Designing a nanobody against acyl-coenzyme A thioesterase THEM4

An exposed face of beta strands poses a chemical problem: charged and nonpolar side chains lie close together, and a binder must cover the nonpolar ones without stranding the charges away from water. Our target, THEM4, offers such a surface, bordered by loops.

Target sequence: MENPFGFQVKPEIKNGGEFVYIECTPAEHLQGWANILHGGILSTLLDEAITYVGISTFNQPAVTAQLEVRFRNPAPTCVKLHVCAERIKVSKRLVEAKAAVTLGDGTLIATGTGKVMPVSESFAPKSP

Starting nanobody: QVQLVESGGGLVQAGGSLRLSCAASRSMDNIFVIGWYRQAPGKQRELVADITSAGNTKYADSVKGRFTIARDNAKNTAYLQMNSLKPEDTAVYYCNALMASSEPNALWGQGTQVTVSS

The two are predicted to dock like this:
Amino acid sequence: MENPFGFQVKPEIKNGGEFVYIECTPAEHLQGWANILHGGILSTLLDEAITYVGISTFNQPAVTAQLEVRFRNPAPTCVKLHVCAERIKVSKRLVEAKAAVTLGDGTLIATGTGKVMPVSESFAPKSP
Amino acid sequence: QVQLVESGGGLVQAGGSLRLSCAASRSMDNIFVIGWYRQAPGKQRELVADITSAGNTKYADSVKGRFTIARDNAKNTAYLQMNSLKPEDTAVYYCNALMASSEPNALWGQGTQVTVSS
Repeated sequence: MENPFGFQVKPEIKNGGEFVYIECTPAEHLQGWANILHGGILSTLLDEAITYVGISTFNQPAVTAQLEVRFRNPAPTCVKLHVCAERIKVSKRLVEAKAAVTLGDGTLIATGTGKVMPVSESFAPKSP
Repeated sequence: QVQLVESGGGLVQAGGSLRLSCAASRSMDNIFVIGWYRQAPGKQRELVADITSAGNTKYADSVKGRFTIARDNAKNTAYLQMNSLKPEDTAVYYCNALMASSEPNALWGQGTQVTVSS
């Protein structure tokens, strides 16, 4: 099932999930205020990148169990955004990751930290 | 630390071509996005072109069809081929890279002057 906020570019993943990169150019209708990108969209981008760290690390479906977001600068709609996530800590049932959204020149838009868990380990009932 | 070294700038007549190079001191595998910005006197720095590690490119409208960006990960180098140059392309061109890191840090080269004479 496609992400309802799905963007056109697939993530680039390095070193088994140690790093994840997503780029997108959010459309004008995703504005929250006067051509400024909605904070919920920034949170979704951070969540996507952090979740992919976990999916790639566990090599199975995973969900973000906790996400903390900080908004640093407004981002206009229709501008390419860069989302980088980095794996910080791995345990048997949990991956911790950090991510940031920047403009191409390195301007920091938002940051996030998250905890990701495998679906079969965290939420799926034990049944054949 | 990754360091970026630009080369290939200079003086050229309108209609001519130049090829800029940006050599990274370490593997391009640690660079998600590499590209060029330019700044003419009295103007703000603007994106010219960038390219991801997967090869996805983006160009400013003013250079589409004339400029081509490429990267060669084996040589740790990115290239900007600039054809059909115009006086309006005169600027200092800066190579830039976004590293594989959650700590936002854009690395910048020192810049190379491109001057297009009429």

All structures and binding changes here are computed predictions, not observations. Residues are numbered sequentially along each chain, without an antibody numbering scheme. Each candidate is built from, and compared with, the best design so far, called the reference. The first reference is the starting nanobody, which has no reliably predicted position on the target.

1. We mutate the binder's phenylalanine 32 to tryptophan in CDR1, and alanine 100 to methionine and asparagine 105 to arginine in CDR3. The predicted verdict is greatly improved binding. A defined complex appears, with Trp32 lying against the target's Glu12, Lys14, Phe19, Val20, Tyr21 and Cys84. Met100 joins it at Lys14 and Phe19, while Arg105 finds no lasting partner. The larger nonpolar side chains plausibly cover this patch better, though no mutation is tested alone. This becomes the reference.

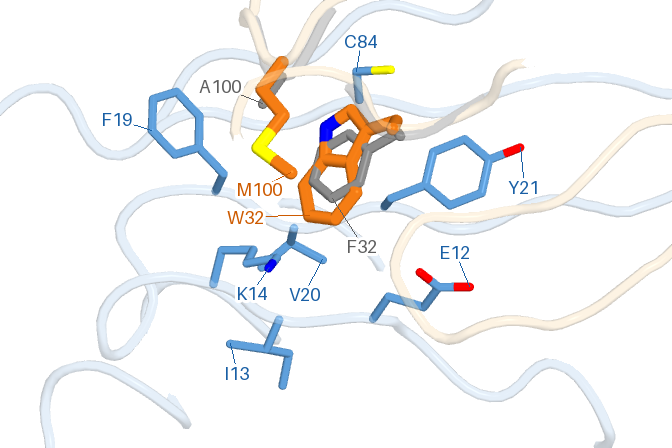
Phenylalanine 32 to tryptophan and alanine 100 to methionine near target Lys14, Phe19 and Tyr21, with old side chains gray, new ones orange and target residues blue. Dashes in these pictures mark polar contacts in a single prediction; the description keeps to bonds found in a majority of the models.

2. It would seem that valine 33 to threonine (CDR1) with serine 102 to arginine (CDR3) leaves predicted affinity far lower. In the reference, Val33 rests on the target's Tyr21 and His82, and Ser102 hydrogen-bonds to target Glu86 through both backbone and side chain. The candidate cannot be placed reliably. Threonine puts a hydroxyl into a nonpolar contact, and arginine may be repelled by neighbouring target Lys98; either could be responsible.

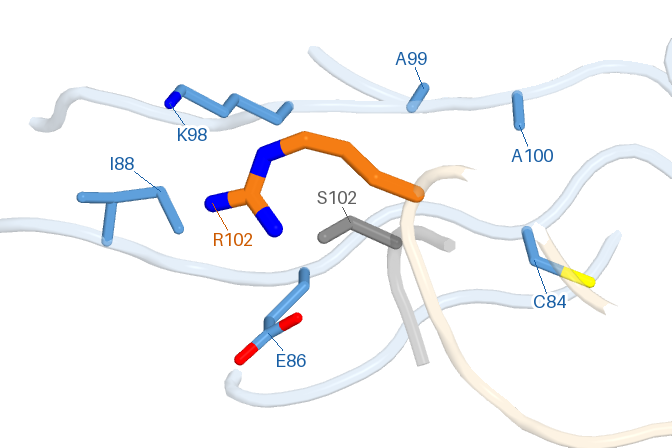
Serine 102 to arginine near target Glu86 and Lys98.

3. With threonine 52 to serine (CDR2) and serine 102 to phenylalanine, modelled engagement of the target wanes. Ser52 keeps the hydrogen bond to target Glu12 but, lacking a methyl group, stops packing against Glu12 and Tyr21. Phe102 keeps the backbone bond to target Glu86 but has no hydroxyl for the side-chain bond. Each mutation thus surrenders part of an interaction.

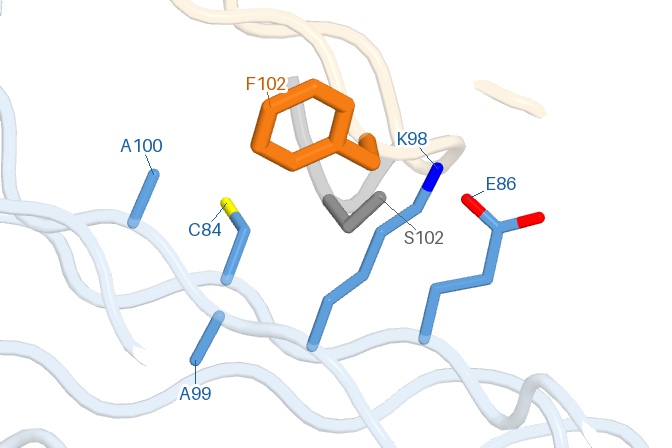
Serine 102 to phenylalanine beside target Glu86 and Lys98.

4. As a result of serine 102 to threonine and alanine 106 to leucine, both in CDR3, much predicted affinity is lost. No dependable complex forms. Threonine retains a hydroxyl, but its branch may disturb the approach to target Glu86. Leucine adds bulk where Ala106 sat against target Asp105. We cannot separate the two effects.

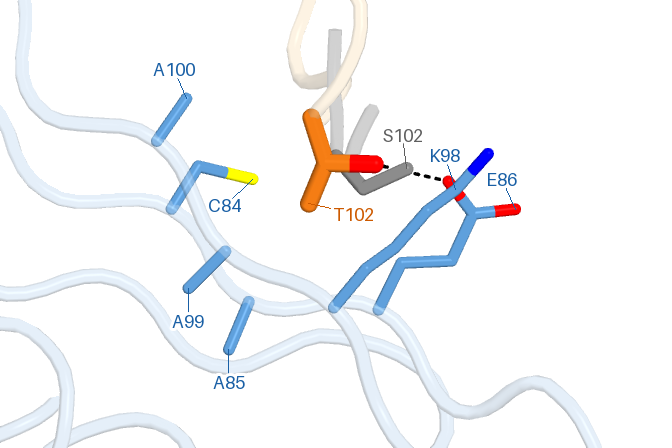
Serine 102 to threonine near target Glu86 and Lys98.

5. If I had to sum up aspartate 50 to serine and alanine 54 to glycine (CDR2), with serine 101 to isoleucine (CDR3), the predicted word would be worse. Ser50 escapes the like charge of target Glu23 but forfeits the salt bridge to Lys80. Gly54 keeps its backbone bond to target Glu12 and loses the packing. Ile101 leans on target Glu86, which serine only grazed, while binder Ser102 stops packing there. The losses apparently outweigh the gains.

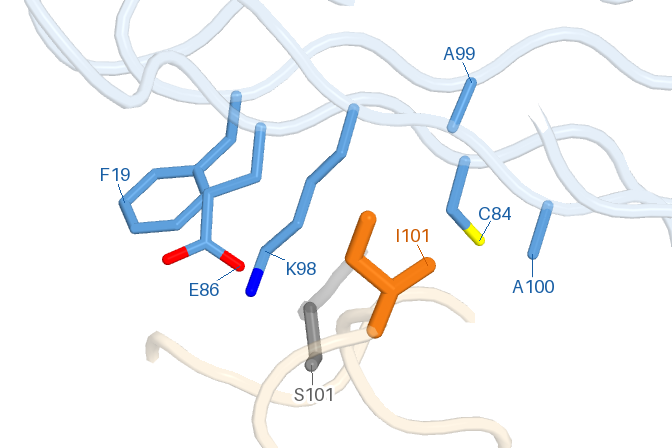
Serine 101 to isoleucine near target Phe19, Cys84 and Glu86.

6. For serine 101 to glycine and proline 104 to glycine, both in CDR3, the computed verdict is improved binding. Contacts explain this poorly. Gly101 only skims the target, as serine did, and binder Gly104 brushes the target's Cys84, Ala100 and Thr102, where proline packed. Binder Trp32 trades target Cys84 for Ile13, and Leu98 gains target Tyr21. Perhaps glycine's backbone freedom lets the loop settle more comfortably. Both mutations enter the reference.

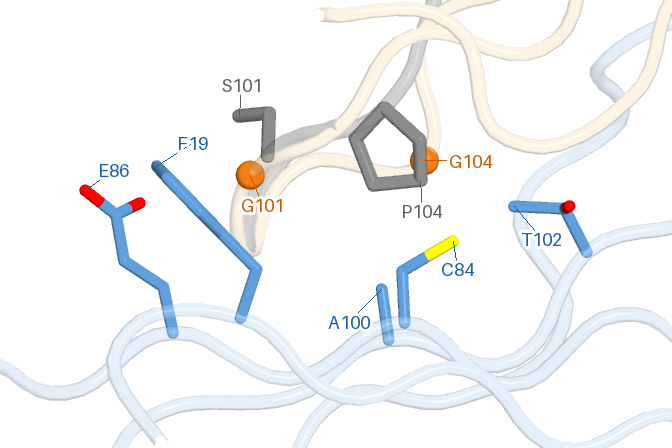
Serine 101 and proline 104 to glycine near target Cys84, Glu86 and Thr102.

7. Serine 53 to histidine and lysine 58 to tyrosine, both in CDR2, would seem to leave predicted affinity much lower. Ser53 was hydrogen-bonded to target Glu12, and Lys58 lay loosely by target Thr25 and Lys80. With the two rings, the nanobody's position becomes uncertain. Histidine may fit poorly beside Glu12, but tyrosine could equally be at fault.

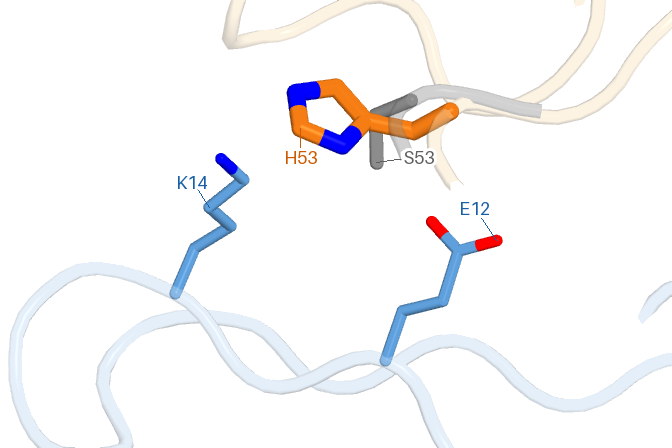
Serine 53 to histidine near target Glu12 and Lys14.

8. With aspartate 29 to serine (CDR1), aspartate 50 to glutamate and glycine 101 to lysine, predicted engagement weakens. Ser29 drops a backbone hydrogen bond to target Lys14. Glu50 preserves the bridge to target Lys80, but its longer arm brings negative charge near Glu23. Lys101 makes no salt bridge with target Glu86, and binder Ser102 loses its side-chain bond there. Placing an opposite charge nearby does not guarantee an ion pair.

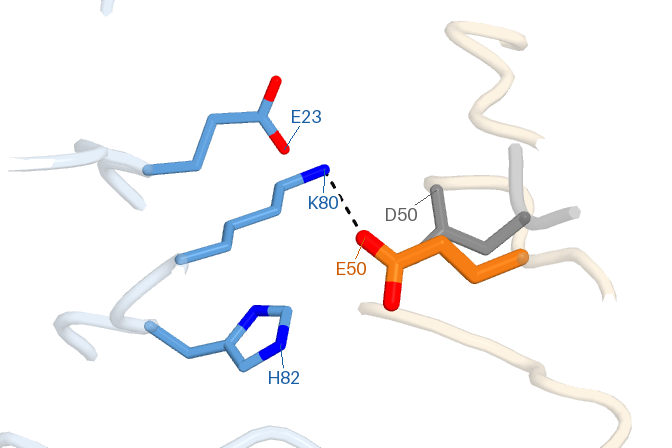
Aspartate 50 to glutamate near target Glu23 and Lys80.

9. As a result of tryptophan 32 to phenylalanine, methionine 100 to alanine and glycine 104 to proline, modelled affinity falls sharply. These reversions shrink both side chains covering target Phe19, and no trustworthy arrangement remains. Since Pro104 was compatible with a defined complex in candidate 1, the loss of Trp32 and Met100 is the likelier cause. The retained Arg105 is evidently not enough.

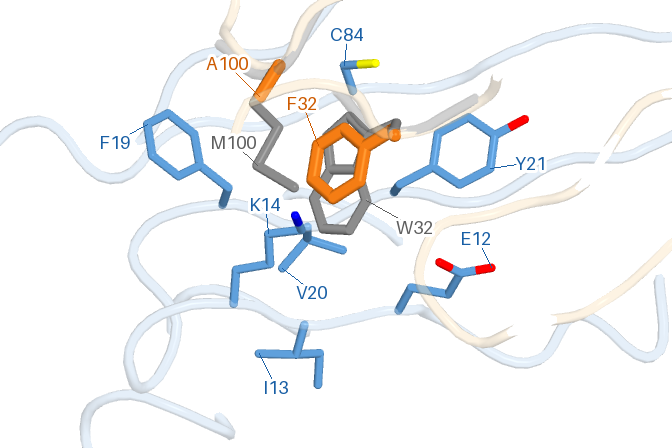
Tryptophan 32 to phenylalanine and methionine 100 to alanine near target Lys14, Phe19 and Tyr21.

10. Summed up briefly, valine 33 to lysine with glycine 104 to asparagine is predicted to be far worse. The model finds no convincing placement. Lysine brings a charge to where valine packed on target Tyr21, and asparagine adds a polar group where glycine skimmed target Cys84, Ala100 and Thr102. Either may pay to shed water without finding a partner.

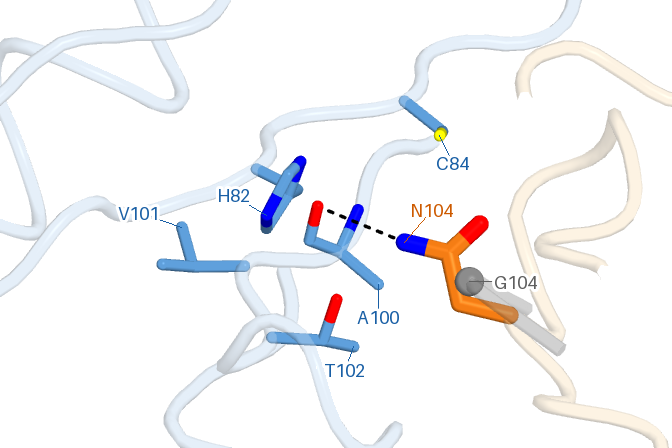
Glycine 104 to asparagine near target Cys84, Ala100 and Thr102.

11. The predicted verdict on serine 53 to aspartate, lysine 58 to aspartate and alanine 106 to isoleucine is improved binding. Asp53 forms a salt bridge with target Lys14 and a backbone bond to Glu12, despite sharing that glutamate's charge. Asp58 pairs with target Lys80, which previously faced another lysine. Ile106 packs on target Gly106, which alanine hardly reached, and binder Asn96 gains a bond to the backbone of target Gly104. Complementary charge is an attractive explanation, though the credit cannot be divided. All three are carried forward.

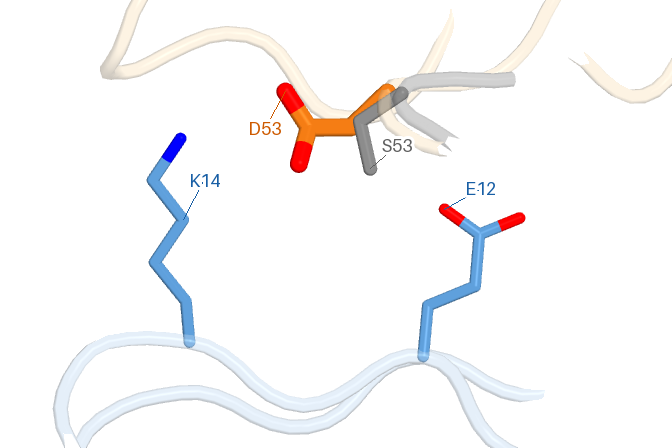
Serine 53 to aspartate beside target Glu12 and Lys14.

12. It would seem that aspartate 29 to tyrosine, asparagine 96 to aspartate (CDR3) and isoleucine 106 to phenylalanine leave computed affinity far lower. The complex is no longer well defined. Aspartate cannot donate a hydrogen bond as Asn96 can to the backbone of target Gly104, and phenylalanine may fit poorly against target Gly106. Asp29 only grazed target Lys14, so tyrosine's part is unclear.

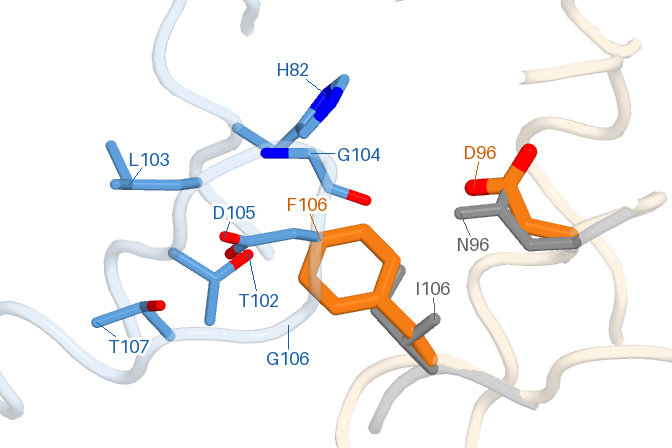
Isoleucine 106 to phenylalanine and asparagine 96 to aspartate, laid onto the reference's pose, near target Gly104, Asp105 and Gly106.

13. With threonine 52 to serine, aspartate 53 to serine and methionine 100 to alanine, expected engagement diminishes. Both serines hydrogen-bond to target Glu12, but the packing from position 52, the salt bridge to Lys14 and binder Asn56's bond to Glu12 all disappear. Ala100 still touches target Phe19 but no longer reaches Lys14. The complex survives with Ala100, which suggests that Trp32 mattered more in candidate 9.

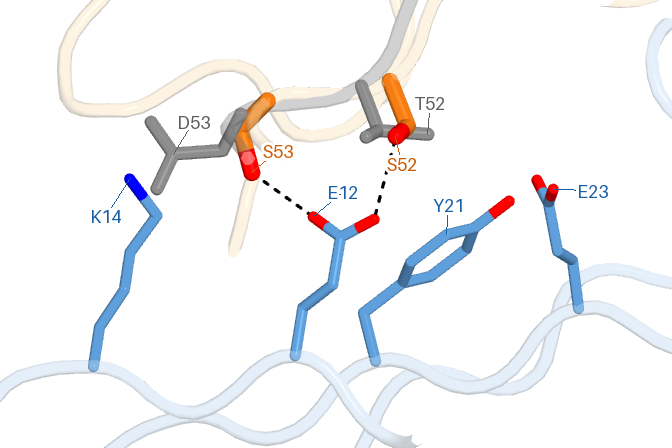
Threonine 52 and aspartate 53 to serine near target Glu12, Lys14 and Tyr21.

14. As a result of alanine 54 to valine, glycine 101 to leucine and glycine 104 to isoleucine, a great deal of predicted affinity is lost. No binding position stands out. Ala54 packed on target Glu12, and both glycines lay lightly over the strands. Three branched side chains may simply lack room, or the loop may need its glycines to bend.

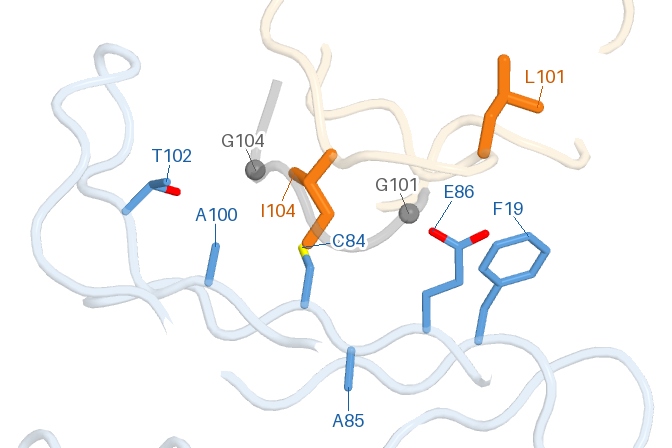
Glycine 104 to isoleucine and glycine 101 to leucine, laid onto the reference's pose, near target Cys84, Glu86 and Thr102.

15. My short summary of threonine 52 to tyrosine and asparagine 56 to arginine (CDR2), with leucine 98 to glycine (CDR3), is far worse, as predicted binding goes. The nanobody has no secure placement. Thr52 and Asn56 both hydrogen-bonded to target Glu12, and their long replacements may overshoot it. Glycine also removes the side chain that covered target Tyr21, His82 and Cys84.

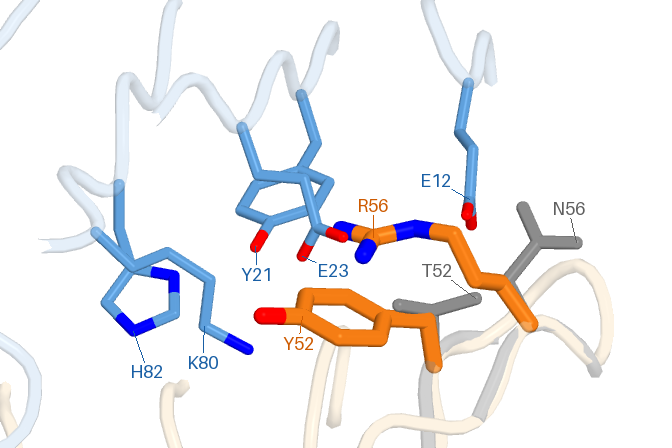
Threonine 52 to tyrosine and asparagine 56 to arginine, laid onto the reference's pose, near target Glu12, Tyr21 and Glu23.

The best design overall is candidate 11, which includes the mutations of candidates 1 and 6. It has a confidently modelled interface and is predicted to bind far better than the start.

Final nanobody: QVQLVESGGGLVQAGGSLRLSCAASRSMDNIWVIGWYRQAPGKQRELVADITDAGNTDYADSVKGRFTIARDNAKNTAYLQMNSLKPEDTAVYYCNALMMGSEGRILWGQGTQVTVSS

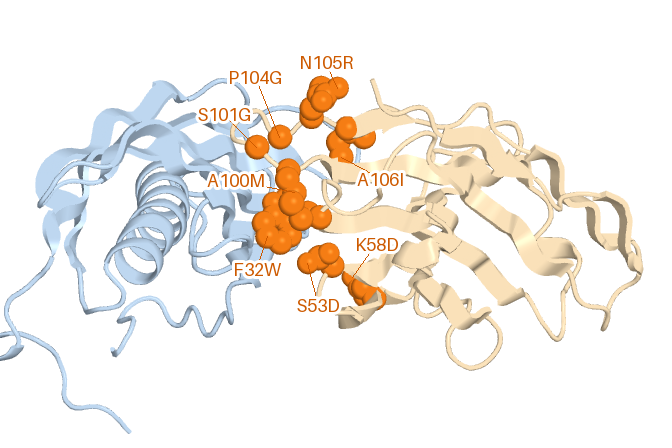
The final complex, with the target pale blue, the binder pale orange and side chains that differ from the start as orange spheres.

What does this target want? The predictions favor a nonpolar centre, with binder Trp32, Val33, Leu98 and Met100 covering the patch around target Phe19, Tyr21 and Cys84. Around it they favor compact polar partners: binder Thr52 and Asn56, with the backbone of Ala54, for target Glu12; Ser102 for target Glu86; and Asn96 and framework Tyr37 for the backbone of target Gly104. Aspartates suit the target's lysines, at binder position 53 for Lys14 and at 50 and 58 for Lys80. In CDR3, glycine is favored at 101 and 104, and isoleucine at 106, although leucine and phenylalanine there appear only in poorer candidates.

The predictions argue against shrinking the central side chains, making binder position 33 polar, replacing Ser102, or adding bulk at 52 to 54, 101 and 104. Because mutations always come in groups, each of these preferences remains an inference.